Client: My target is 2-C-methyl-D-erythritol 4-phosphate cytidylyltransferase from Verrucomicrobiota. The site spans two helices, a strand and a loop, and my binder is a nanobody.

Target: MLSAIIVAAGTSRRMGFDKLIAPLAGAPVLQHSINAFIRSEAVNEVIIVCPEERFTQLDLTQNGTVIKRIDGGADRHNSVSNGLDALDASSTWVAVHDGARPLISQQQIVTTLKAAQRHKAATSARRITETVKRADSNQCISESVDRENLWAMETPQIFSKDLLLDAYAKVEKSQQLVTDEVSALELIGVHTYLVPNPTPNLKITYPEDLALAELLYPESE

Starting nanobody: QVQLVESGGGLVQAGGSLRLSCAASGITFSFYNMAWYRQDPGKQRALVARIYRYGIIDYDDSVKGRFTISRDNAKNTVHLQMNSLKPEDTAVYYCNADRPSRREDYWGQGTQVTVSS

Modelled complex:
């Protein structure tokens, strides 16, 4: 019923190490991201879009959930397209999740799925609580931004399979670069429902994010 | 422009074997998932076997251990080796090529397989 595509094809070699295999609580970052979906009772298959050398470094939970590894593409949207082409034919819902988001909770996966089942498209997100300003090209504040209803995007992003396939067919035809699946849905006029996430779900981007993730990591799994 | 041409169907006695072949043209074959479906009269097409672009293979439970799907990307062909055939395997068998990310889904004309008891 629900298939998860874990996007993990990007490189982080500018730091001299692969952030997705870096340890977090004794296991690779990517392993935590994948196992969150394997352990979800709602998830029937997990498609991991990553290089084979990265995949072989993982010790994944074995619980009857179907696990597939496939190669990524040149850009993120190519990697997602490759994942879509590997979906089981019986899949009806598709989650797309960043491999660099190891702290995603079981409750947020389930809540986002239920919202997608009501709205056909839903995304994990957080309200912006800090004051936000727009800057000009000289790094001077040019205007205030009204943060009421301003949201930071996260993953998972969950969609009916048909909607996501329609959106990605448009992406491939137009050759547009999209940064997430919500942006792809906008190309076909679909407005995605925002699901508040009350728990930390940071994307590991810089080395200091690992230290923060260690502090936030829940001790009871 | 896209053509999928099945061959190898026919009449066979129970316990026998057949090899179905499907030749594809008009597509870049290596980009497509290939499958065999079958259809009984008055019913919907049902998956028999699929071989994904990446080599992953799915079988319907009723054919596991008896049927083998394979592909040859150099010849643009997919095959279904059907062993230990049963009368309930009698159906029209269809070759399918799909690429879900492009909403591309192509079908052959079908080939009849009849298994007599």
């Amino acid at each position: 019923m629900l298939s998860a595509i874990i996007v993990a094809a990007g490189t982080s070699r500018r730091m001299g190490f692969d952030k997705l295999i870096a340890p977090l609580a004794g296991a690779p970052v990517l392993q935590h991201s994948i196992n969150a979906f394997i352990r979800s009772e709602a998830v029937n298959e997990v498609i991991i879009v990553c290089p084979e050398e990265r995949f072989t470094q993982l010790d994944l939970t074995q619980n009857g959930t179907v696990i597939k590894r496939i190669d990524g593409g040149a850009d993120r949207h190519n990697s997602v397209s490759n994942g879509l082409d590997a979906l089981d034919a019986s899949s009806t819902w598709v989650a797309v999740h960043d491999g660099a988001r190891p702290l995603i909770s079981q409750q947020q996966i389930v809540t986002t799925l239920k919202a997608a089942q009501r709205h056909k498209a839903a995304t994990s997100a957080r309200r912006i609580t800090e004051t936000v300003k727009r800057a000009d090209s000289n790094q001077c504040i040019s205007e205030s931004v009204d943060r009421e209803n301003l949201w930071a995007m996260e993953t998972p992003q969950i969609f009916s399979k048909d909607l996501l396939l329609d959106a990605y067919a448009k992406v491939e035809k137009s050759q547009q670069l999209v940064t997430d699946e919500v942006s792809a849905l906008e190309l076909i006029g679909v407005h995605t429902y925002l699901v508040p996430n009350p728990t930390p779900n940071l994307k590991i981007t810089y080395p200091e994010d690992l230290a923060l993730a260690e502090l936030l990591y829940p001790e009871s799994e | 422009q896209v053509q999928l041409v099945e061959s190898g169907g026919g009449l066979v006695q129970a316990g026998g074997s057949l090899r179905l072949s499907c030749a594809a043209s008009g597509i870049t074959f290596s980009f497509y998932n290939m499958a065999w479906y079958r259809q009984d009269p008055g019913k919907q097409r049902a998956l028999v076997a699929r071989i994904y672009r990446y080599g992953i293979i799915d079988y319907d439970d009723s054919v596991k251990g008896r049927f083998t799907i394979s592909r040859d990307n150099a010849k643009n062909t997919v095959h279904l080796q059907m062993n230990s055939l049963k009368p309930e395997d009698t159906a029209v068998y269809y070759c399918n090529a799909d690429r879900p990310s492009r909403r591309e889904d192509y079908w052959g004309q079908g080939t009849q397989v009849t298994v007599s008891s």

Consultant: The structures and binding effects I describe are computed predictions, not experimental findings. Numbering runs sequentially along each chain, not by an antibody scheme.

Client: The first round is D58R+S101Y. In the binder's CDR2 loop, Asp58 lies near the like-charged target Asp88; in CDR3, Ser101 touches target Ser81 and hydrogen-bonds to Asp85. Gain or loss?

Consultant: A large predicted loss. The variant finds no reliable placement on the target. Tyrosine may be too bulky, but the two edits cannot be separated.

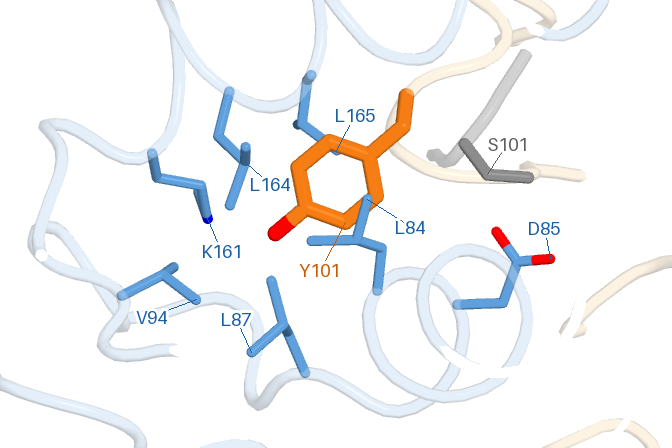
S101Y is overlaid on the earlier pose near target Leu84, Asp85 and Leu165, with the old side chain gray, the new orange and the target blue. Each close-up shows one of several predicted models, with close polar atoms joined by dashes; the text follows the consensus of the predictions, so the two can differ.

Client: Next is R103Y. In CDR3, Arg103 forms salt bridges with target Asp162 and Asp166 and rests against Leu165 and Ala169. The consequence?

Consultant: Decline, and a steep one as modelled. No convincing complex emerges, probably because tyrosine brings no positive charge to the two aspartates.

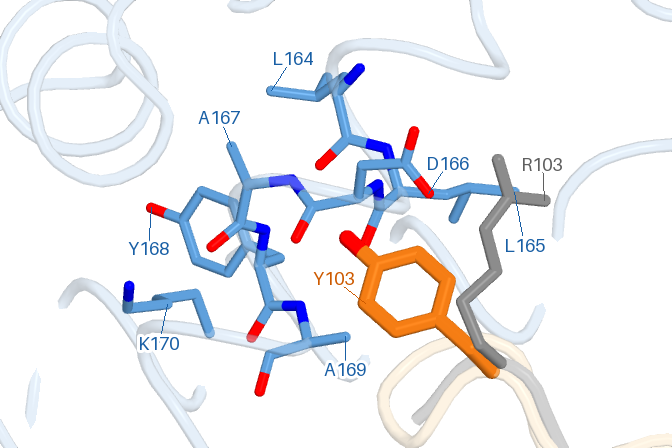
R103Y is overlaid on the earlier pose near target Leu165, Asp166 and Ala169.

Client: In CDR3, Arg99 pairs with target Asp85, and Pro100 sits against Asp85 and Leu165. Is R99K+P100Y a gain-of-binding variant?

Consultant: No, it is predicted to lose heavily, and its placement is uncertain. Proline's rigid ring may shape the loop, though either edit could be responsible.

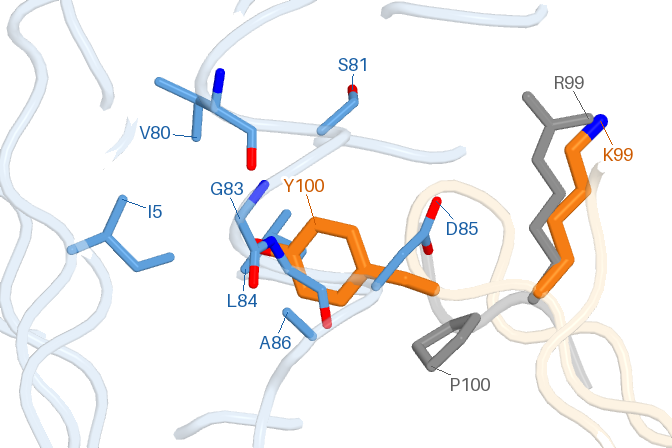
R99K+P100Y is overlaid on the earlier pose near target Ser81, Leu84 and Asp85.

Client: Ile56 in CDR2 leans on target Lys68. Is I56T worth synthesizing for tighter binding?

Consultant: Probably not; predicted binding is about unchanged. Threonine only grazes Lys68, suggesting that this contact matters little. The starting sequence remains the working design.

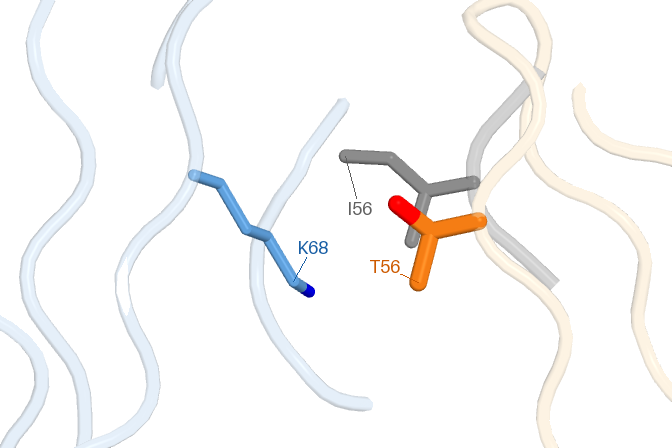
I56T is shown beside target Lys68.

Client: Arg53 in CDR2 only brushes target Asn82 and Asp85. How would you describe the impact of R53K?

Consultant: Strongly positive in the predictions, so it enters the working design. Lys53 lies against Asp85 and forms a salt bridge with it, while binder Arg99 loses its own. The shorter lysine may place its charge better than arginine does here.

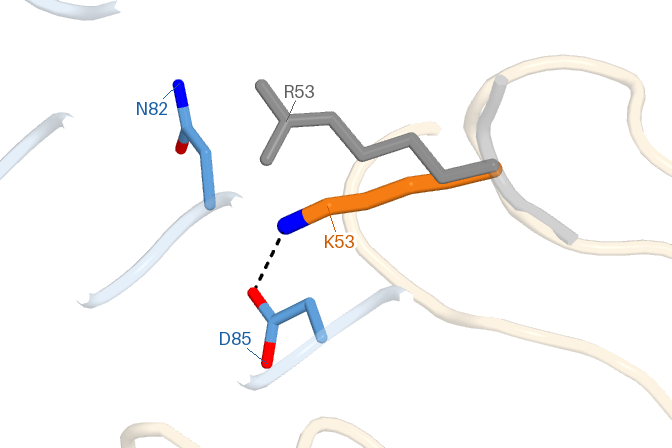
R53K is shown with target Asn82 and Asp85.

Client: Judge R103H, which replaces the arginine bridging target Asp162 and Asp166. Does binding drop?

Consultant: Yes, predicted binding drops sharply, with no dependable arrangement of the pair. Histidine is shorter and mostly neutral, so it probably cannot serve both acids.

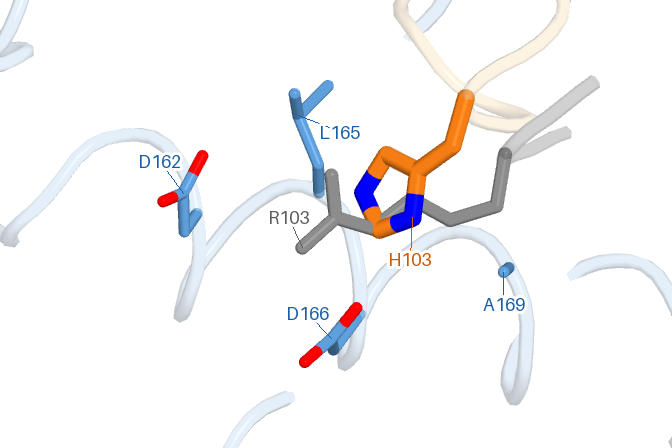
R103H is shown with target Asp162, Leu165, Asp166 and Ala169.

Client: Now Y52F+Y54F, in CDR2. Tyr52 touches target Ala86 and hydrogen-bonds to the Leu87 backbone; Tyr54 touches target Ile70 and hydrogen-bonds to Asn82. Gain or loss, in your view?

Consultant: A predicted gain, and both edits join the working design. Those hydrogen bonds go, but Phe52 contacts target Asp85, Ala86 and Leu87, while Phe54 covers Ile70, Asn82, Asp85 and Ala86. Without hydroxyls the rings may settle closer, though neither edit can take sole credit.

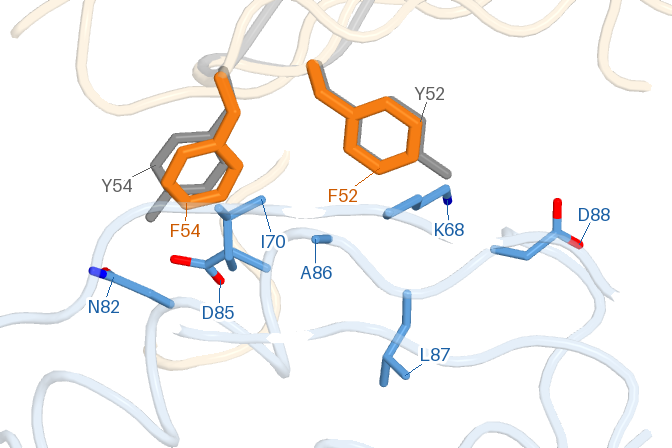
Y52F+Y54F is shown with target Ile70, Asn82, Asp85, Ala86 and Leu87.

Client: F54I replaces the ring lying across target Ile70, Asn82, Asp85 and Ala86. A verdict on the result?

Consultant: Decline, predicted to be large. Ile54 reaches only Ile70, and binder Phe52 loses touch with Asp85. Hydrophobicity alone seems insufficient without the ring's broad face.

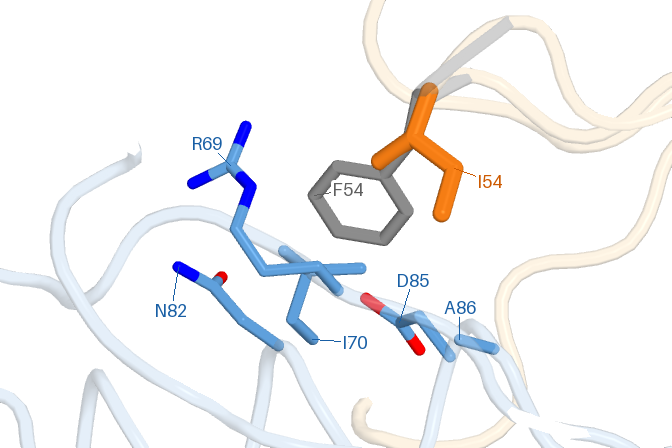
F54I is shown with target Ile70, Asn82, Asp85 and Ala86.

Client: Binder Ile56 touches target Lys68, and binder Arg103 holds Asp162 and Asp166. Should I56K+R103L count as a gain?

Consultant: No, computed binding is far weaker. Lys56 still touches Lys68, and Leu103 keeps target Leu165 and Ala169, but both salt bridges vanish. The binder's two rings also lose contacts, despite new hydrogen bonds elsewhere. The missing charge is a likely cause, and placing lysine beside lysine may add to it.

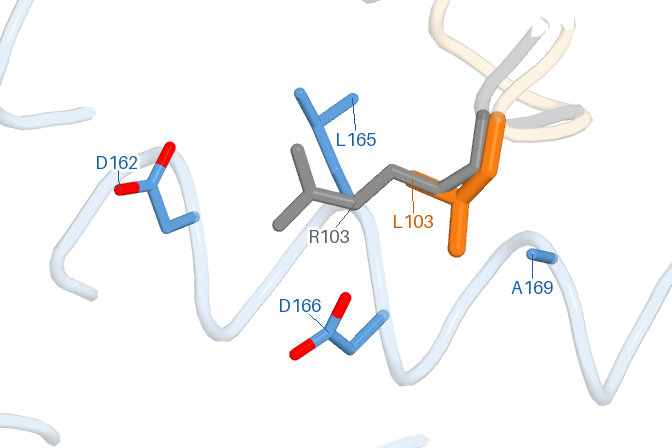
R103L is shown with target Asp162, Leu165, Asp166 and Ala169.

Client: Binder Asp58, still near target Asp88, now pairs with Lys68; binder Ser101 meets Ser81 and Asp85. Is D58N+S101L worth making?

Consultant: No, it is expected to bind far worse, and no clear binding mode appears. Asparagine gives up a salt bridge and leucine a hydrogen-bonding hydroxyl; either could matter.

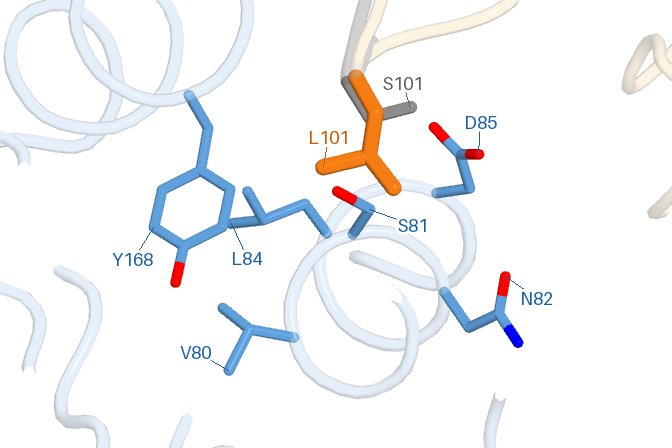
S101L is overlaid on the earlier pose near target Ser81, Asp85 and Tyr168.

Client: Binder Phe52 lies along target Asp85 to Leu87, and binder Pro100 against Asp85 and Leu165. What is the impact of F52W+P100W?

Consultant: Very negative, as modelled. The complex is poorly defined, perhaps because one or both tryptophans are too large for these close contacts.

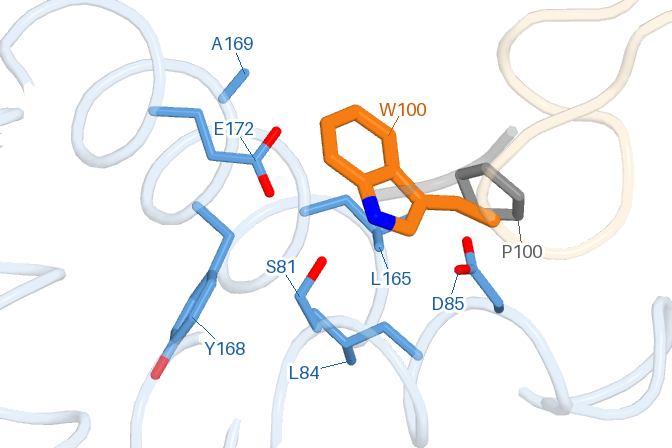
P100W is shown with target Asp85, Leu165 and Tyr168.

Client: Judge K53N+F54I, replacing the lysine paired with target Asp85 and the ring spanning Ile70 and the nearby helix. Does binding drop?

Consultant: Yes, the predicted drop is large. Asn53 makes no lasting contact, Ile54 touches only Ile70, and binder Arg99 regains Asp85 without rescuing the design. F54I is damaging alone, so the share due to K53N is unclear.

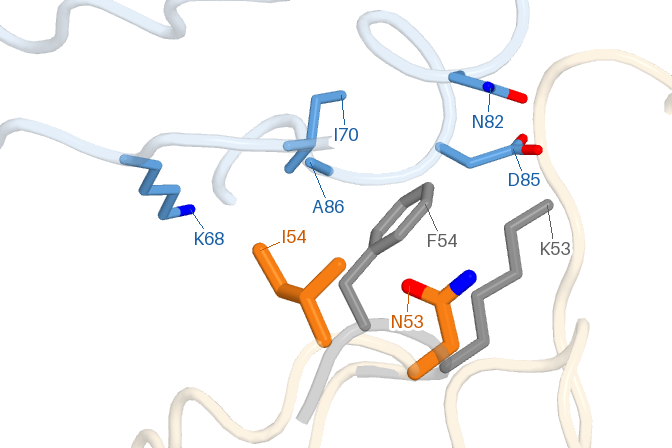
K53N+F54I is shown with target Ile70, Asn82 and Asp85.

Client: Arg50 in CDR2 scarcely reaches target Ala89. Is R50M a gain or a loss?

Consultant: A large computed loss, with no trustworthy placement. That faint contact does not explain it.

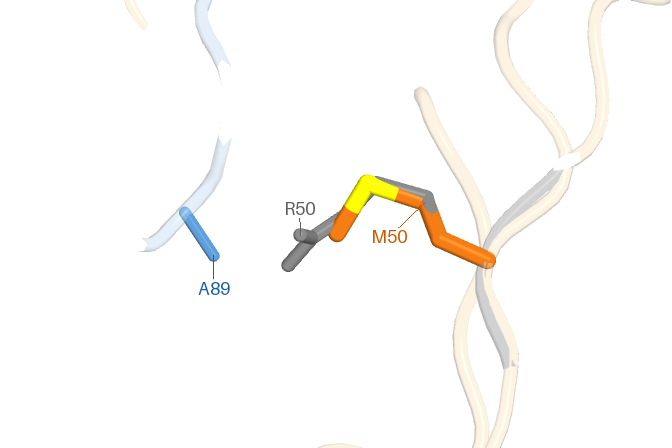
R50M is overlaid on the earlier pose beside target Ala89.

Client: K53Q+R102L changes binder Lys53, salt-bridged to target Asp85, and Arg102 in CDR3, salt-bridged to target Glu172. In a word?

Consultant: Decline, predicted to be severe. Gln53 hydrogen-bonds to Asp85 and Leu102 still touches Glu172, but neither is charged. Binder Arg99 returns to Asp85 as both rings lose it. Charge pairing probably matters at one or both edited positions.

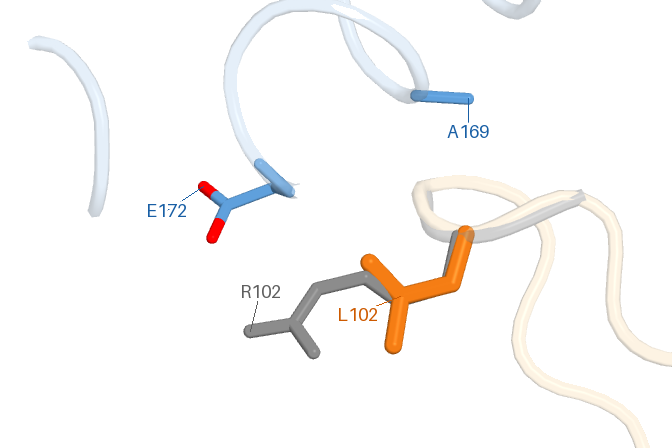
R102L is shown with target Ala169 and Glu172.

Client: Binder Ser101 touches target Ser81 and hydrogen-bonds to Asp85 through both backbone and side chain. Is S101Q a gain-of-binding variant?

Consultant: No, predicted binding falls a long way, and the nanobody has no settled position. Glutamine can also hydrogen-bond, so serine's small size is probably important.

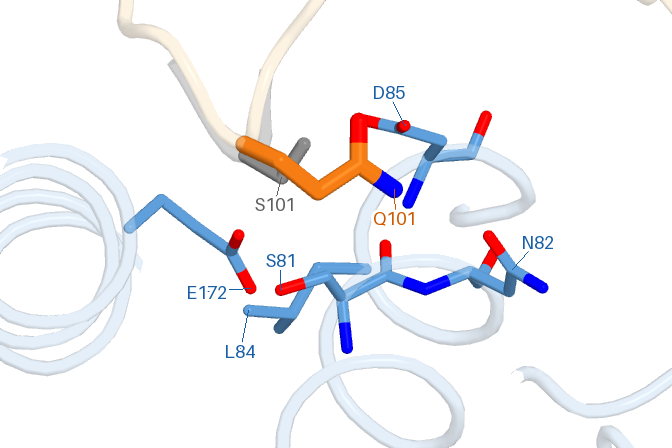
S101Q is overlaid on the earlier pose near target Ser81, Asn82 and Asp85.

Client: P100N+S101D replaces the proline against target Asp85 and Leu165 and the serine bonded to Asp85. Worth synthesizing?

Consultant: No, it is expected to bind much worse, with no credible complex. Asparagine may loosen the loop, and the new aspartate may repel Asp85.

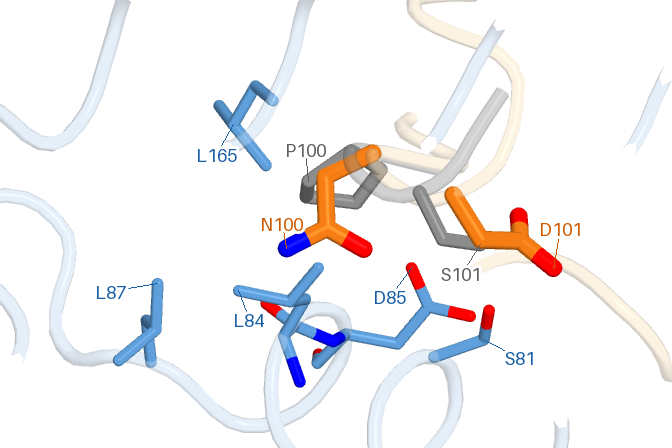
P100N+S101D is overlaid on the earlier pose near target Ser81, Asp85 and Leu165.

Client: Which design is best overall?

Consultant: The working design, R53K+Y52F+Y54F. It is predicted to bind far better than the start, with a confidently modelled interface.

Final nanobody: QVQLVESGGGLVQAGGSLRLSCAASGITFSFYNMAWYRQDPGKQRALVARIFKFGIIDYDDSVKGRFTISRDNAKNTVHLQMNSLKPEDTAVYYCNADRPSRREDYWGQGTQVTVSS

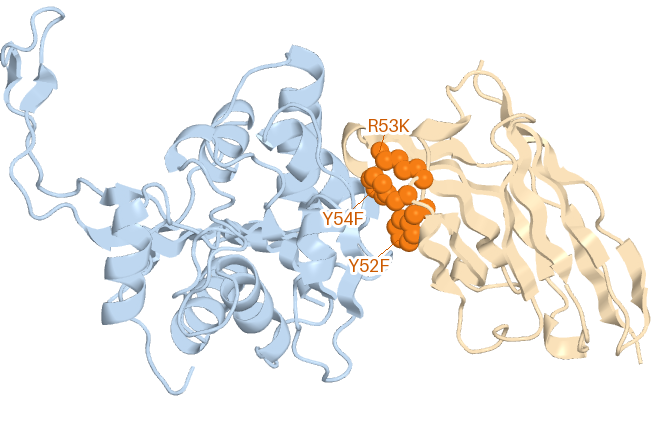
The whole final complex shows the target pale blue and the binder pale orange, with Phe52, Lys53 and Phe54 as orange spheres.

Client: What does this target want from a binder?

Consultant: The predictions favor positive charges placed precisely against its acids: binder Lys53 at target Asp85, and binder Arg103 at Asp162 and Asp166. They also favor phenylalanines at binder positions 52 and 54, covering target Ile70 and the stretch from Asn82 to Leu87, and a small serine at 101 to hydrogen-bond with Asp85.

They support keeping binder Pro100, Arg102 opposite target Glu172, and Asp58 opposite target Lys68, though that evidence comes only from paired edits. Binder Arg50 seems necessary for unclear reasons, while position 56 tolerates threonine. They argue against removing the charge at 103, enlarging the side chain at 101, or trading the ring at 54 for a smaller branched side chain.